A nanobody against a TonB-dependent receptor-like protein from Prolixibacter

The surface this nanobody covers, on a TonB-dependent receptor-like protein from Prolixibacter, combines hydrophobic strand residues, an acidic loop and several lysine-bearing helices. All structures and outcomes here come from computation and are unconfirmed by experiment.

Target sequence: MKKILLILIVAMMAGCTSNRYLLTDNNKNNKYLVNRINELKKEGKITDKPLLMVDDSVISPESLKAYPLPLSSTDIAQIDFLPKNSEKAINIYGEKGKNGVVTILTKKHQAYLQQKAIQPQPKGKVLYLVDGLQMTLDNLKKIDKNSIESISVITDKNSIRKYTSGDYNQAVMIKLKKGRAN

Starting nanobody: EVQLQASGGGFVQPGGSLRLSCAASGYLSSGYLIGWFRQAPGKEREFVSAIGWREFPFTYYADSVKGRFTISRDNSKNTVYLQMNSLRAEDTATYYCAPGFLFNNKLYVLLFDYWGQGTQVTVSS

Predicted structure:
């Protein structure tokens, strides 16, 4: 009886995770990040104090006491991690990476990157399209950046082939604002 | 938004040295990198080196510049430096700095900083 109760208390205390990783959802989805963190801890991939990044920002432990995180599960596009003491975690984050690193990409920031950024390729060719017309990089530099409505990046080769017979690793598709040209 | 200004280019003989500066104005969170890129006439823009912004120690070098170039930062001046030693003719290019965002082993470079004016480095005898 007392050994069973003590085991249950210890198991309940060991299973009582901080609410620091709760999301703002009004349902079980508020535990999406908690569950992912607990899985990684159980697998020995991270400690109980990993470095947490949301987009470009470090989330401090003090901010996590202000429960919950100001995110819903529907705001998250992707979660990635680096194992504790891994070469990559230490090389990128130094001492702050020793406990492991959990990084969250929000849908808002993913959309921002799709609009404002490209992924440079160390090898292979990049196709540049402006309103469907292929453009050299030198001519692309002449475009008034304020005339750009949107930018899209395609890395799937089958999709790229719809625009060209050439062998490209990436296509950057630029749409200009209506009635504007460089 | 942050604005980056590359400077410090010039004319130098082979074997010489230059130090490039990338000065930041405005806000850039510590989750970003600052990357150096270069473009020679008629060639694609290529990656040179990157450093973590403010608090993270990340440094990375393209193989073509390892051991000759050193990236550093001075947080009090919001400036990143590229020290270029043992310069060669093939290092001749326009050098650009841009903010980068690294997620899941993918580097994202802000498009317009990537195509900024840059600073010219010419290595010629």
């Amino acid at each position: 009886m007392k050994k069973i109760l003590l085991i249950l208390i210890v198991a309940m205390m060991a299973g009582c995770t901080s609410n620091r990783y709760l999301l703002t959802d009004n349902n079980k989805n508020n535990k999406y990040l908690v569950n992912r963190i607990n899985e990684l801890k159980k697998e020995g991939k991270i400690t109980d104090k990993p470095l947490l990044m949301v987009d470009d920002s470090v989330i401090s432990p003090e901010s996590l006491k202000a429960y919950p995180l100001p995110l819903s599960s529907t705001d998250i596009a992707q979660i990635d991690f680096l194992p504790k003491n891994s070469e990559k975690a230490i090389n990128i984050y130094g001492e702050k990476g020793k406990n492991g690193v959990v990084t969250i990409l929000t849908k808002k920031h993913q959309a921002y990157l799709q609009q404002k950024a490209i992924q440079p390729q160390p090898k292979g060719k990049v196709l540049y399209l402006v309103d469907g017309l292929q453009m050299t990089l030198d001519n692309l530099k002449k475009i008034d950046k304020n005339s750009i409505e949107s930018i899209s990046v395609i890395t799937d080769k089958n999709s790229i082939r719809k625009y060209t017979s050439g062998d490209y690793n990436q296509a950057v598709m630029i749409k200009l604002k209506k009635g504007r040209a460089n | 938004e942050v604005q980056l200004q590359a400077s410090g280019g010039g004319f130098v003989q082979p074997g010489g040295s230059l130090r490039l500066s990338c000065a930041a104005s405005g806000y850039l969170s510590s989750g970003y990198l600052i990357g150096w890129f270069r473009q020679a006439p008629g060639k694609e823009r290529e990656f040179v080196s990157a450093i973590g912004w403010r608090e993270f120690p990340f440094t990375y070098y393209a193989d073509s510049v390892k051991g000759r170039f050193t990236i550093s930062r001075d947080n009090s001046k919001n400036t990143v430096y590229l020290q270029m030693n043992s310069l060669r003719a093939e290092d001749t290019a326009t050098y650009y700095c841009a903010p980068g965002f690294l997620f899941n082993n993918k580097l994202y470079v802000l498009l317009f900083d990537y195509w900024g004016q840059g600073t010219q480095v010419t290595v010629s005898s």

Numbering runs sequentially along each chain, without an antibody numbering scheme. Initially, CDR1 meets target Asp56, CDR2 covers target Ile92 and Tyr93, and the long CDR3 reaches from the strand around target Ile104 to the stretch around Ile118 and beyond. Substitutions are always in the binder. Each design is built on and compared with the reference, the best design so far, beginning with the starting nanobody.

The first design is S30Y+G52R+F58Y. Binder Ser30 grazes target Asp56 and Val58, Gly52 has no lasting contact, and Phe58 rests on target Ile92. Predicted affinity falls sharply. No reliable pose emerges, so the loss cannot be traced to one substitution.

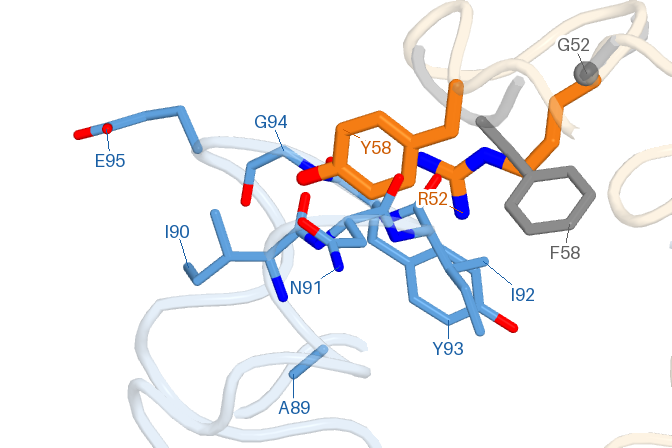
F58Y and G52R overlaid on the reference pose near target Ile92 and Tyr93, with old side chains gray, new ones orange and target residues blue. These views use one predicted model apiece and draw its polar contacts as dashes; a bond that most other predictions lack is treated as absent in the text.

Next comes G52R+N104G, replacing the contact-free Gly52 and Asn104, which lies against target Asp80. Predicted affinity rises, and this becomes the reference. In a shifted pose, Arg52 hydrogen-bonds to the backbone of target Asp56, while the Gly104 backbone bonds to target Tyr93 and Thr103. CDR1 loses its hydrogen bonds to Asp56. Arginine offers reach and glycine may let the loop approach more closely, but their contributions cannot be separated.

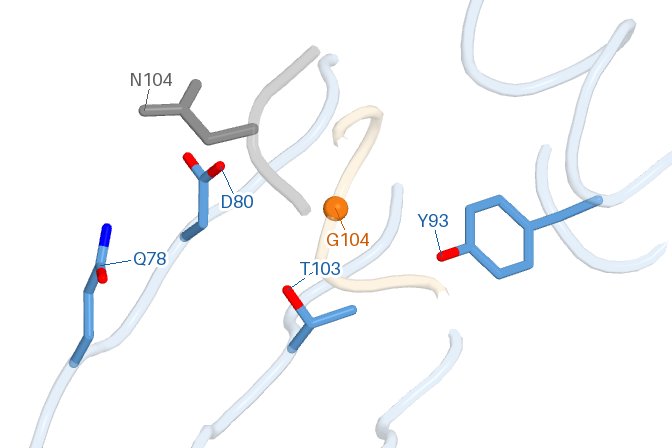
N104G with target Asp80, Tyr93 and Thr103.

In S30Y+F58Y+L110F, Ser30 only brushes target Asp56, Phe58 lies on target Val58, Tyr93 and Lys96, and Leu110 on target Ile118. Predicted affinity is much lower, and the binder's placement is uncertain. S30Y and F58Y have now appeared together in two large losses, leaving either under suspicion.

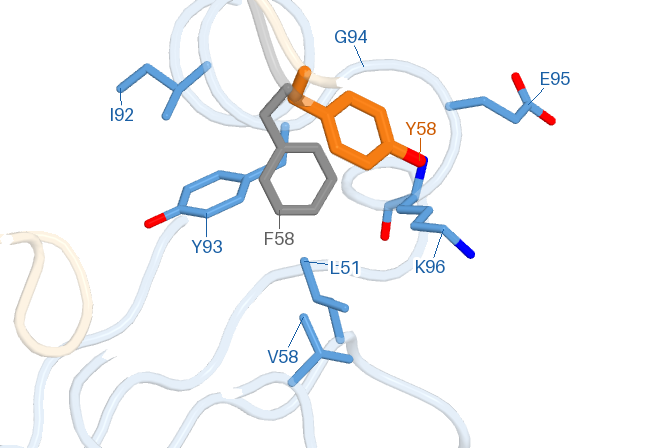
F58Y overlaid on the reference pose near target Val58, Tyr93 and Lys96.

S30Y+L110F changes the same Ser30, beside target Asp56, and Leu110, on target Ile118, while keeping Phe58. Again predicted affinity drops steeply. This time there is a pose: Phe110 meets target Tyr112, Lys116 and Ala117, but Tyr30 finds no stable partner, and Gly104 loses its bond to target Thr103. F58Y is thus unnecessary for a large loss, though its hydroxyl may have unsettled the previous pose.

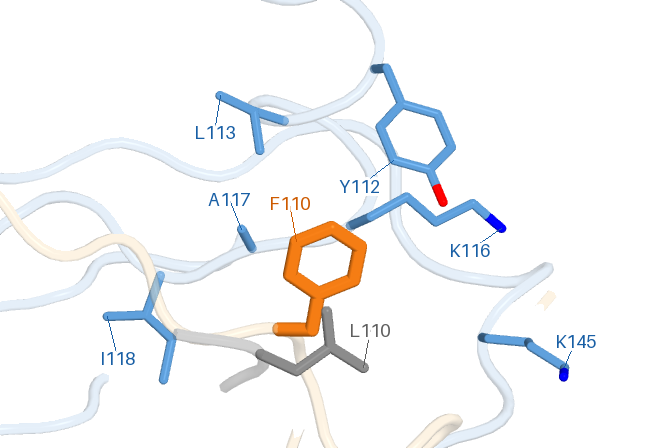
L110F with target Tyr112, Lys116, Ala117 and Ile118.

F101Y+F103V+G104N alters the middle of CDR3. Phe101 contacts target Asp55, Asp56, Leu105, His109 and Leu113; Phe103 spans target Gln78 to Asp80 and Thr103 to Leu105; Gly104 bonds to target Tyr93 and Thr103. The result is far lower predicted affinity, with no dependable pose. Valine may leave a gap on the strand, although the added hydroxyl or restored asparagine could also be responsible.

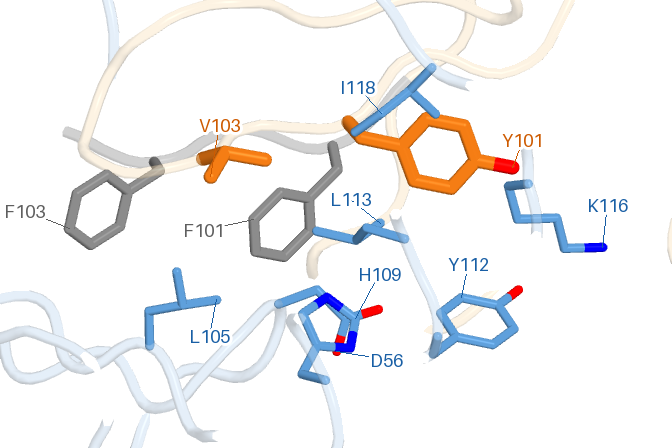
F103V and F101Y with target Asp56, Leu105, His109 and Leu113.

S30Y+G100V+L110F replaces Ser30 near target Asp56, Leu110 on target Ile118, and Gly100, which has no persistent target contact. Predicted affinity is higher, making this the new reference. Tyr30 now lies on target Met53, Val58 and Tyr93, a hydrophobic patch suited to a ring, and Phe110 meets target Tyr112, Lys116 and Ala117. Binder Ser29 and Gly31 regain their hydrogen bonds to target Asp56. Only G100V distinguishes this design from S30Y+L110F, so it makes the difference in this background. Since Val100 has no steady contact itself, it may act by restricting the shape of CDR3.

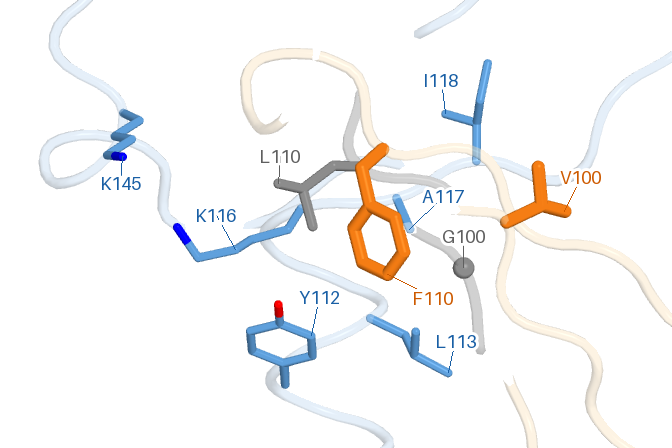
L110F and G100V with target Tyr112, Lys116 and Ala117.

With G104D+F110H, the changes fall on Gly104, whose backbone bonds to target Tyr93, and Phe110, on target Tyr112, Lys116 and Ala117. Predicted affinity falls a long way, and the model cannot place the binder reliably. Aspartate might crowd the loop or repel target Asp80, while histidine offers a less hydrophobic ring.

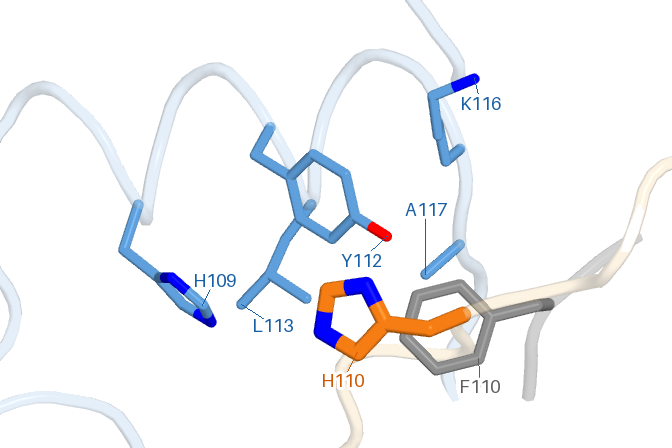
F110H overlaid on the reference pose near target Tyr112, Lys116 and Ala117.

F58L+F103V shrinks two aromatic residues: Phe58, on target Asn91 and Ile92, and Phe103, on target Thr103, Ile104 and Leu105. Much lower predicted affinity follows, without a trustworthy pose. Both replacements remain hydrophobic, suggesting that size or ring shape matters at one site or both.

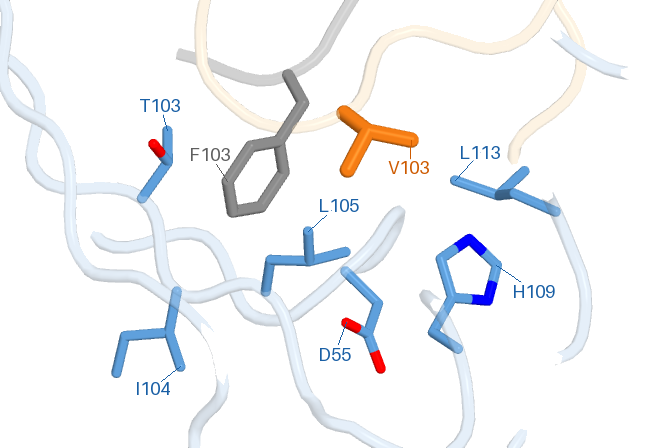
F103V with target Thr103, Ile104 and Leu105.

In N105A+F110W, Asn105 starts against target Leu82, and Phe110 against target Tyr112, Lys116 and Ala117. Predicted affinity is about the same, and the reference stays. Ala105 still touches Leu82, so the amide seems dispensable. Trp110 moves onto target Ile118, and binder Leu111 gains target Leu140, perhaps offsetting the lost contacts.

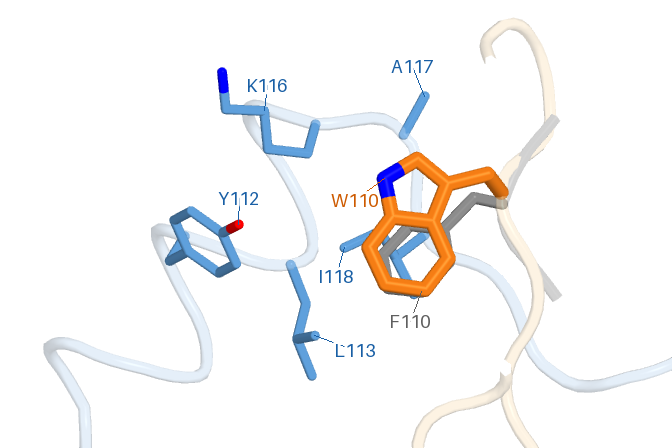
F110W with target Tyr112, Lys116 and Ile118.

The next design is R52H+L102I+L111N. Arg52 bonds to the backbone of target Ile92 and lies on Tyr93, while Leu102 skims both. Leu111 rests on target Ile118 and shares a backbone hydrogen bond with target Lys116. Predicted affinity falls. The pose shifts: His52 hardly reaches Ile92, Ile102 has no lasting contact, and Tyr30 leaves target Met53 and Tyr93. Asn111 adds hydrogen bonds to the backbone of Lys116 and Ile118, but these apparently cannot make up for the lost packing and arginine's reach.

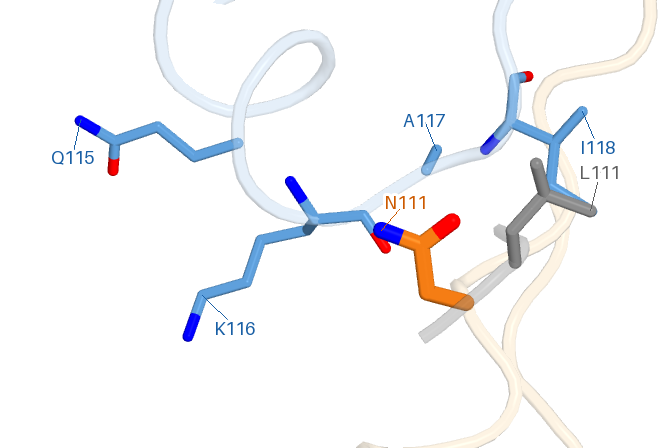
L111N with target Lys116, Ala117 and Ile118, the old binder overlaid on the new pose.

F103Y+L107Q+L111I changes Phe103 on the target's Thr103 to Leu105 strand, Leu107 in light contact with target Ile118 to Pro120, and Leu111 at target Lys116 and Ile118. Here predicted affinity is far lower, and no clear pose forms. A buried hydroxyl at 103 or branching beside the backbone bond at 111 could be costly, but no substitution is isolated.

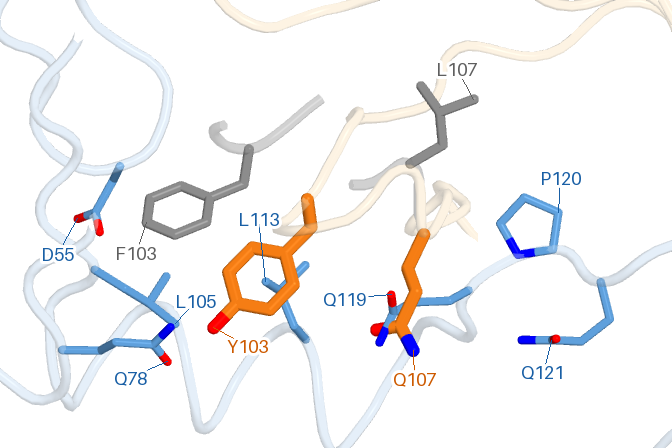
F103Y and L107Q overlaid on the reference pose near target Leu105, Gln119 and Pro120.

F103W+Y114F replaces Phe103 on that same strand and Tyr114, which just grazes target Tyr112. Predicted affinity holds roughly steady, leaving the reference in place. Trp103 keeps the strand contacts and adds target Gln78 and Asp80, so there appears to be room for a larger ring. Phe114 has no stable partner, and binder Asp113 loses its salt bridge to target Lys145.

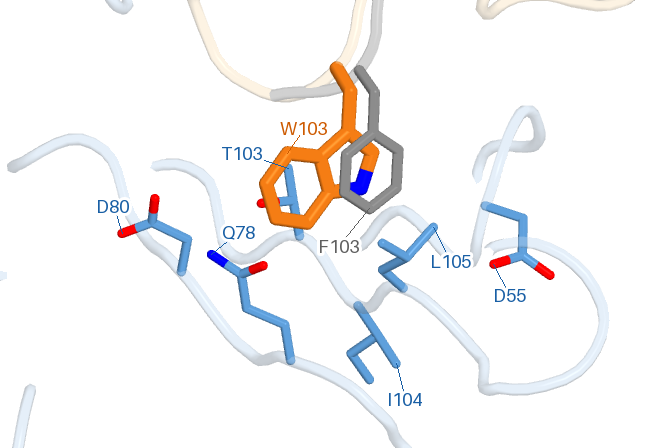
F103W with target Gln78, Asp80, Ile104 and Leu105.

In Y30S+Y32N+G104D, Tyr30 covers target Met53, Val58 and Tyr93, Tyr32 lies on target Asp56, and Gly104 bonds to Tyr93. There is a large fall in predicted affinity, and the pose is unresolved. Removing two CDR1 rings plausibly costs packing, though G104D also belongs to an earlier large loss.

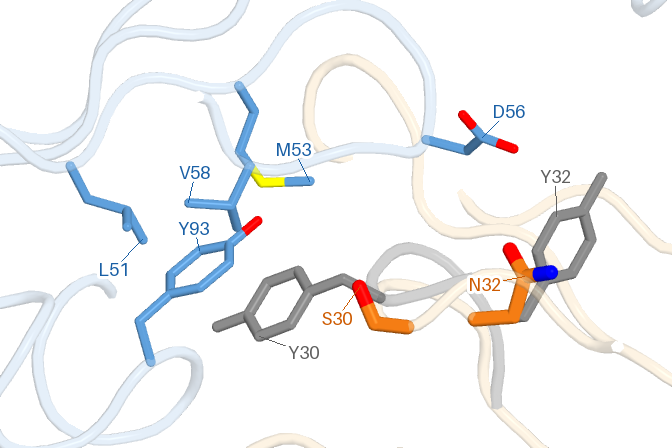
Y30S and Y32N overlaid on the reference pose near target Met53, Asp56, Val58 and Tyr93.

Y32K+D113E exchanges Tyr32, on target Asp56, and Asp113, which forms salt bridges with target Lys116 and Lys145. Predicted affinity is lower. Despite its complementary charge, Lys32 only brushes target Asp56 and Ser57, and binder Ser29 loses its bonds to Asp56. Glu113 keeps the Lys116 bridge but merely rests against Lys145. Shape and length seem to matter here beyond charge alone.

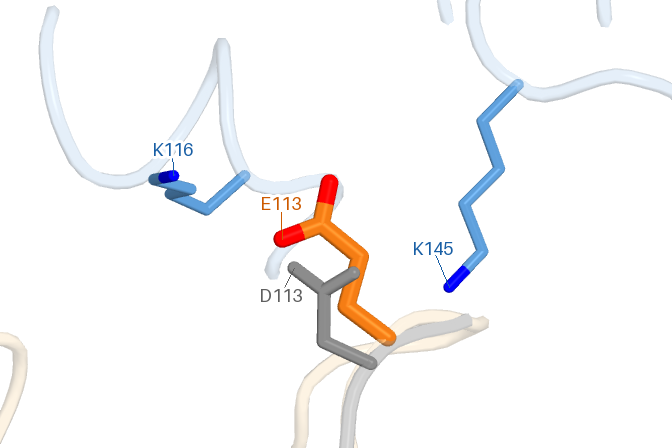
D113E with target Lys116 and Lys145.

F56L+L107Q+F112L replaces Phe56 on target Ile92, Tyr93 and Gly94, Leu107 at the edge of target Ile118 to Pro120, and Phe112 on target Leu140 and Ile148. Predicted affinity falls markedly. In a shifted pose, Leu56 rests on target Lys96, and neither Gln107 nor Leu112 holds a contact. The salt bridge from binder Glu55 to Lys96 disappears, as does the bond from Gly104 to Tyr93. The leucines may be too small to replace the rings.

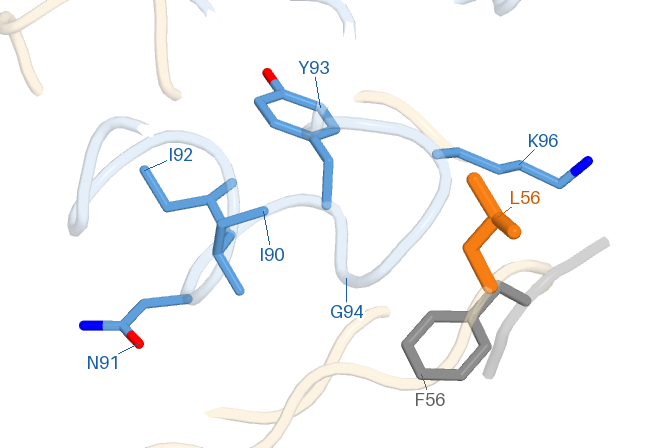
F56L with target Ile92, Tyr93, Gly94 and Lys96.

The best design overall carries S30Y+G52R+G100V+N104G+L110F. Its predicted affinity is far higher than that of the start, and its interface is modelled with confidence.

Final nanobody: EVQLQASGGGFVQPGGSLRLSCAASGYLSYGYLIGWFRQAPGKEREFVSAIRWREFPFTYYADSVKGRFTISRDNSKNTVYLQMNSLRAEDTATYYCAPVFLFGNKLYVFLFDYWGQGTQVTVSS

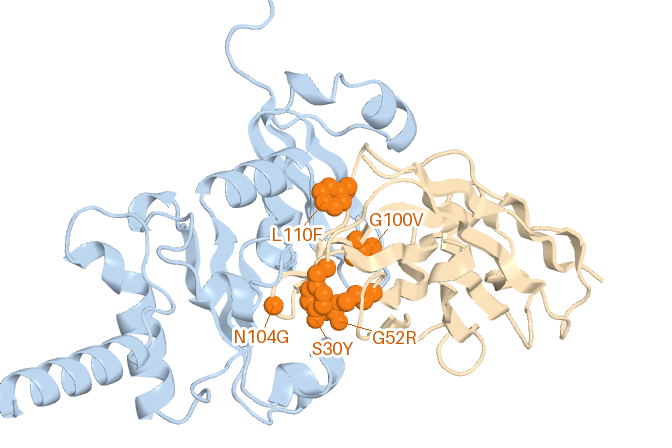
The final complex, with the target pale blue, the binder pale orange and side chains that differ from the start as orange spheres.

The predictions favor a binder that spreads aromatic rings across this target's hydrophobic patches. Phe56 and Phe58 cover target Ile92, Phe101 reaches target His109 and Leu113, and Phe112 meets target Leu140 and Ile148. Position 103 accepts phenylalanine or tryptophan on the strand around target Ile104, and position 110 accepts the same pair. Tyr30 and Phe110 are favored together when accompanied by Val100.

The favored polar contacts come from Ser29 and Gly31 at target Asp56, supported by Tyr32; Arg52 at the target Ile92 backbone; Gly104 at target Tyr93; and the backbones of Val109 and Leu111 at target Ile118 and Lys116. Glu55 and Asp113 answer the target's lysines, while positions 105 and 114 appear more forgiving.

The predictions argue against shrinking the interface rings, adding hydroxyls to Phe58, Phe101 or Phe103, placing aspartate at 104, or making 107, 110 or 111 more polar. These changes were all tested in combinations, so each warning remains provisional.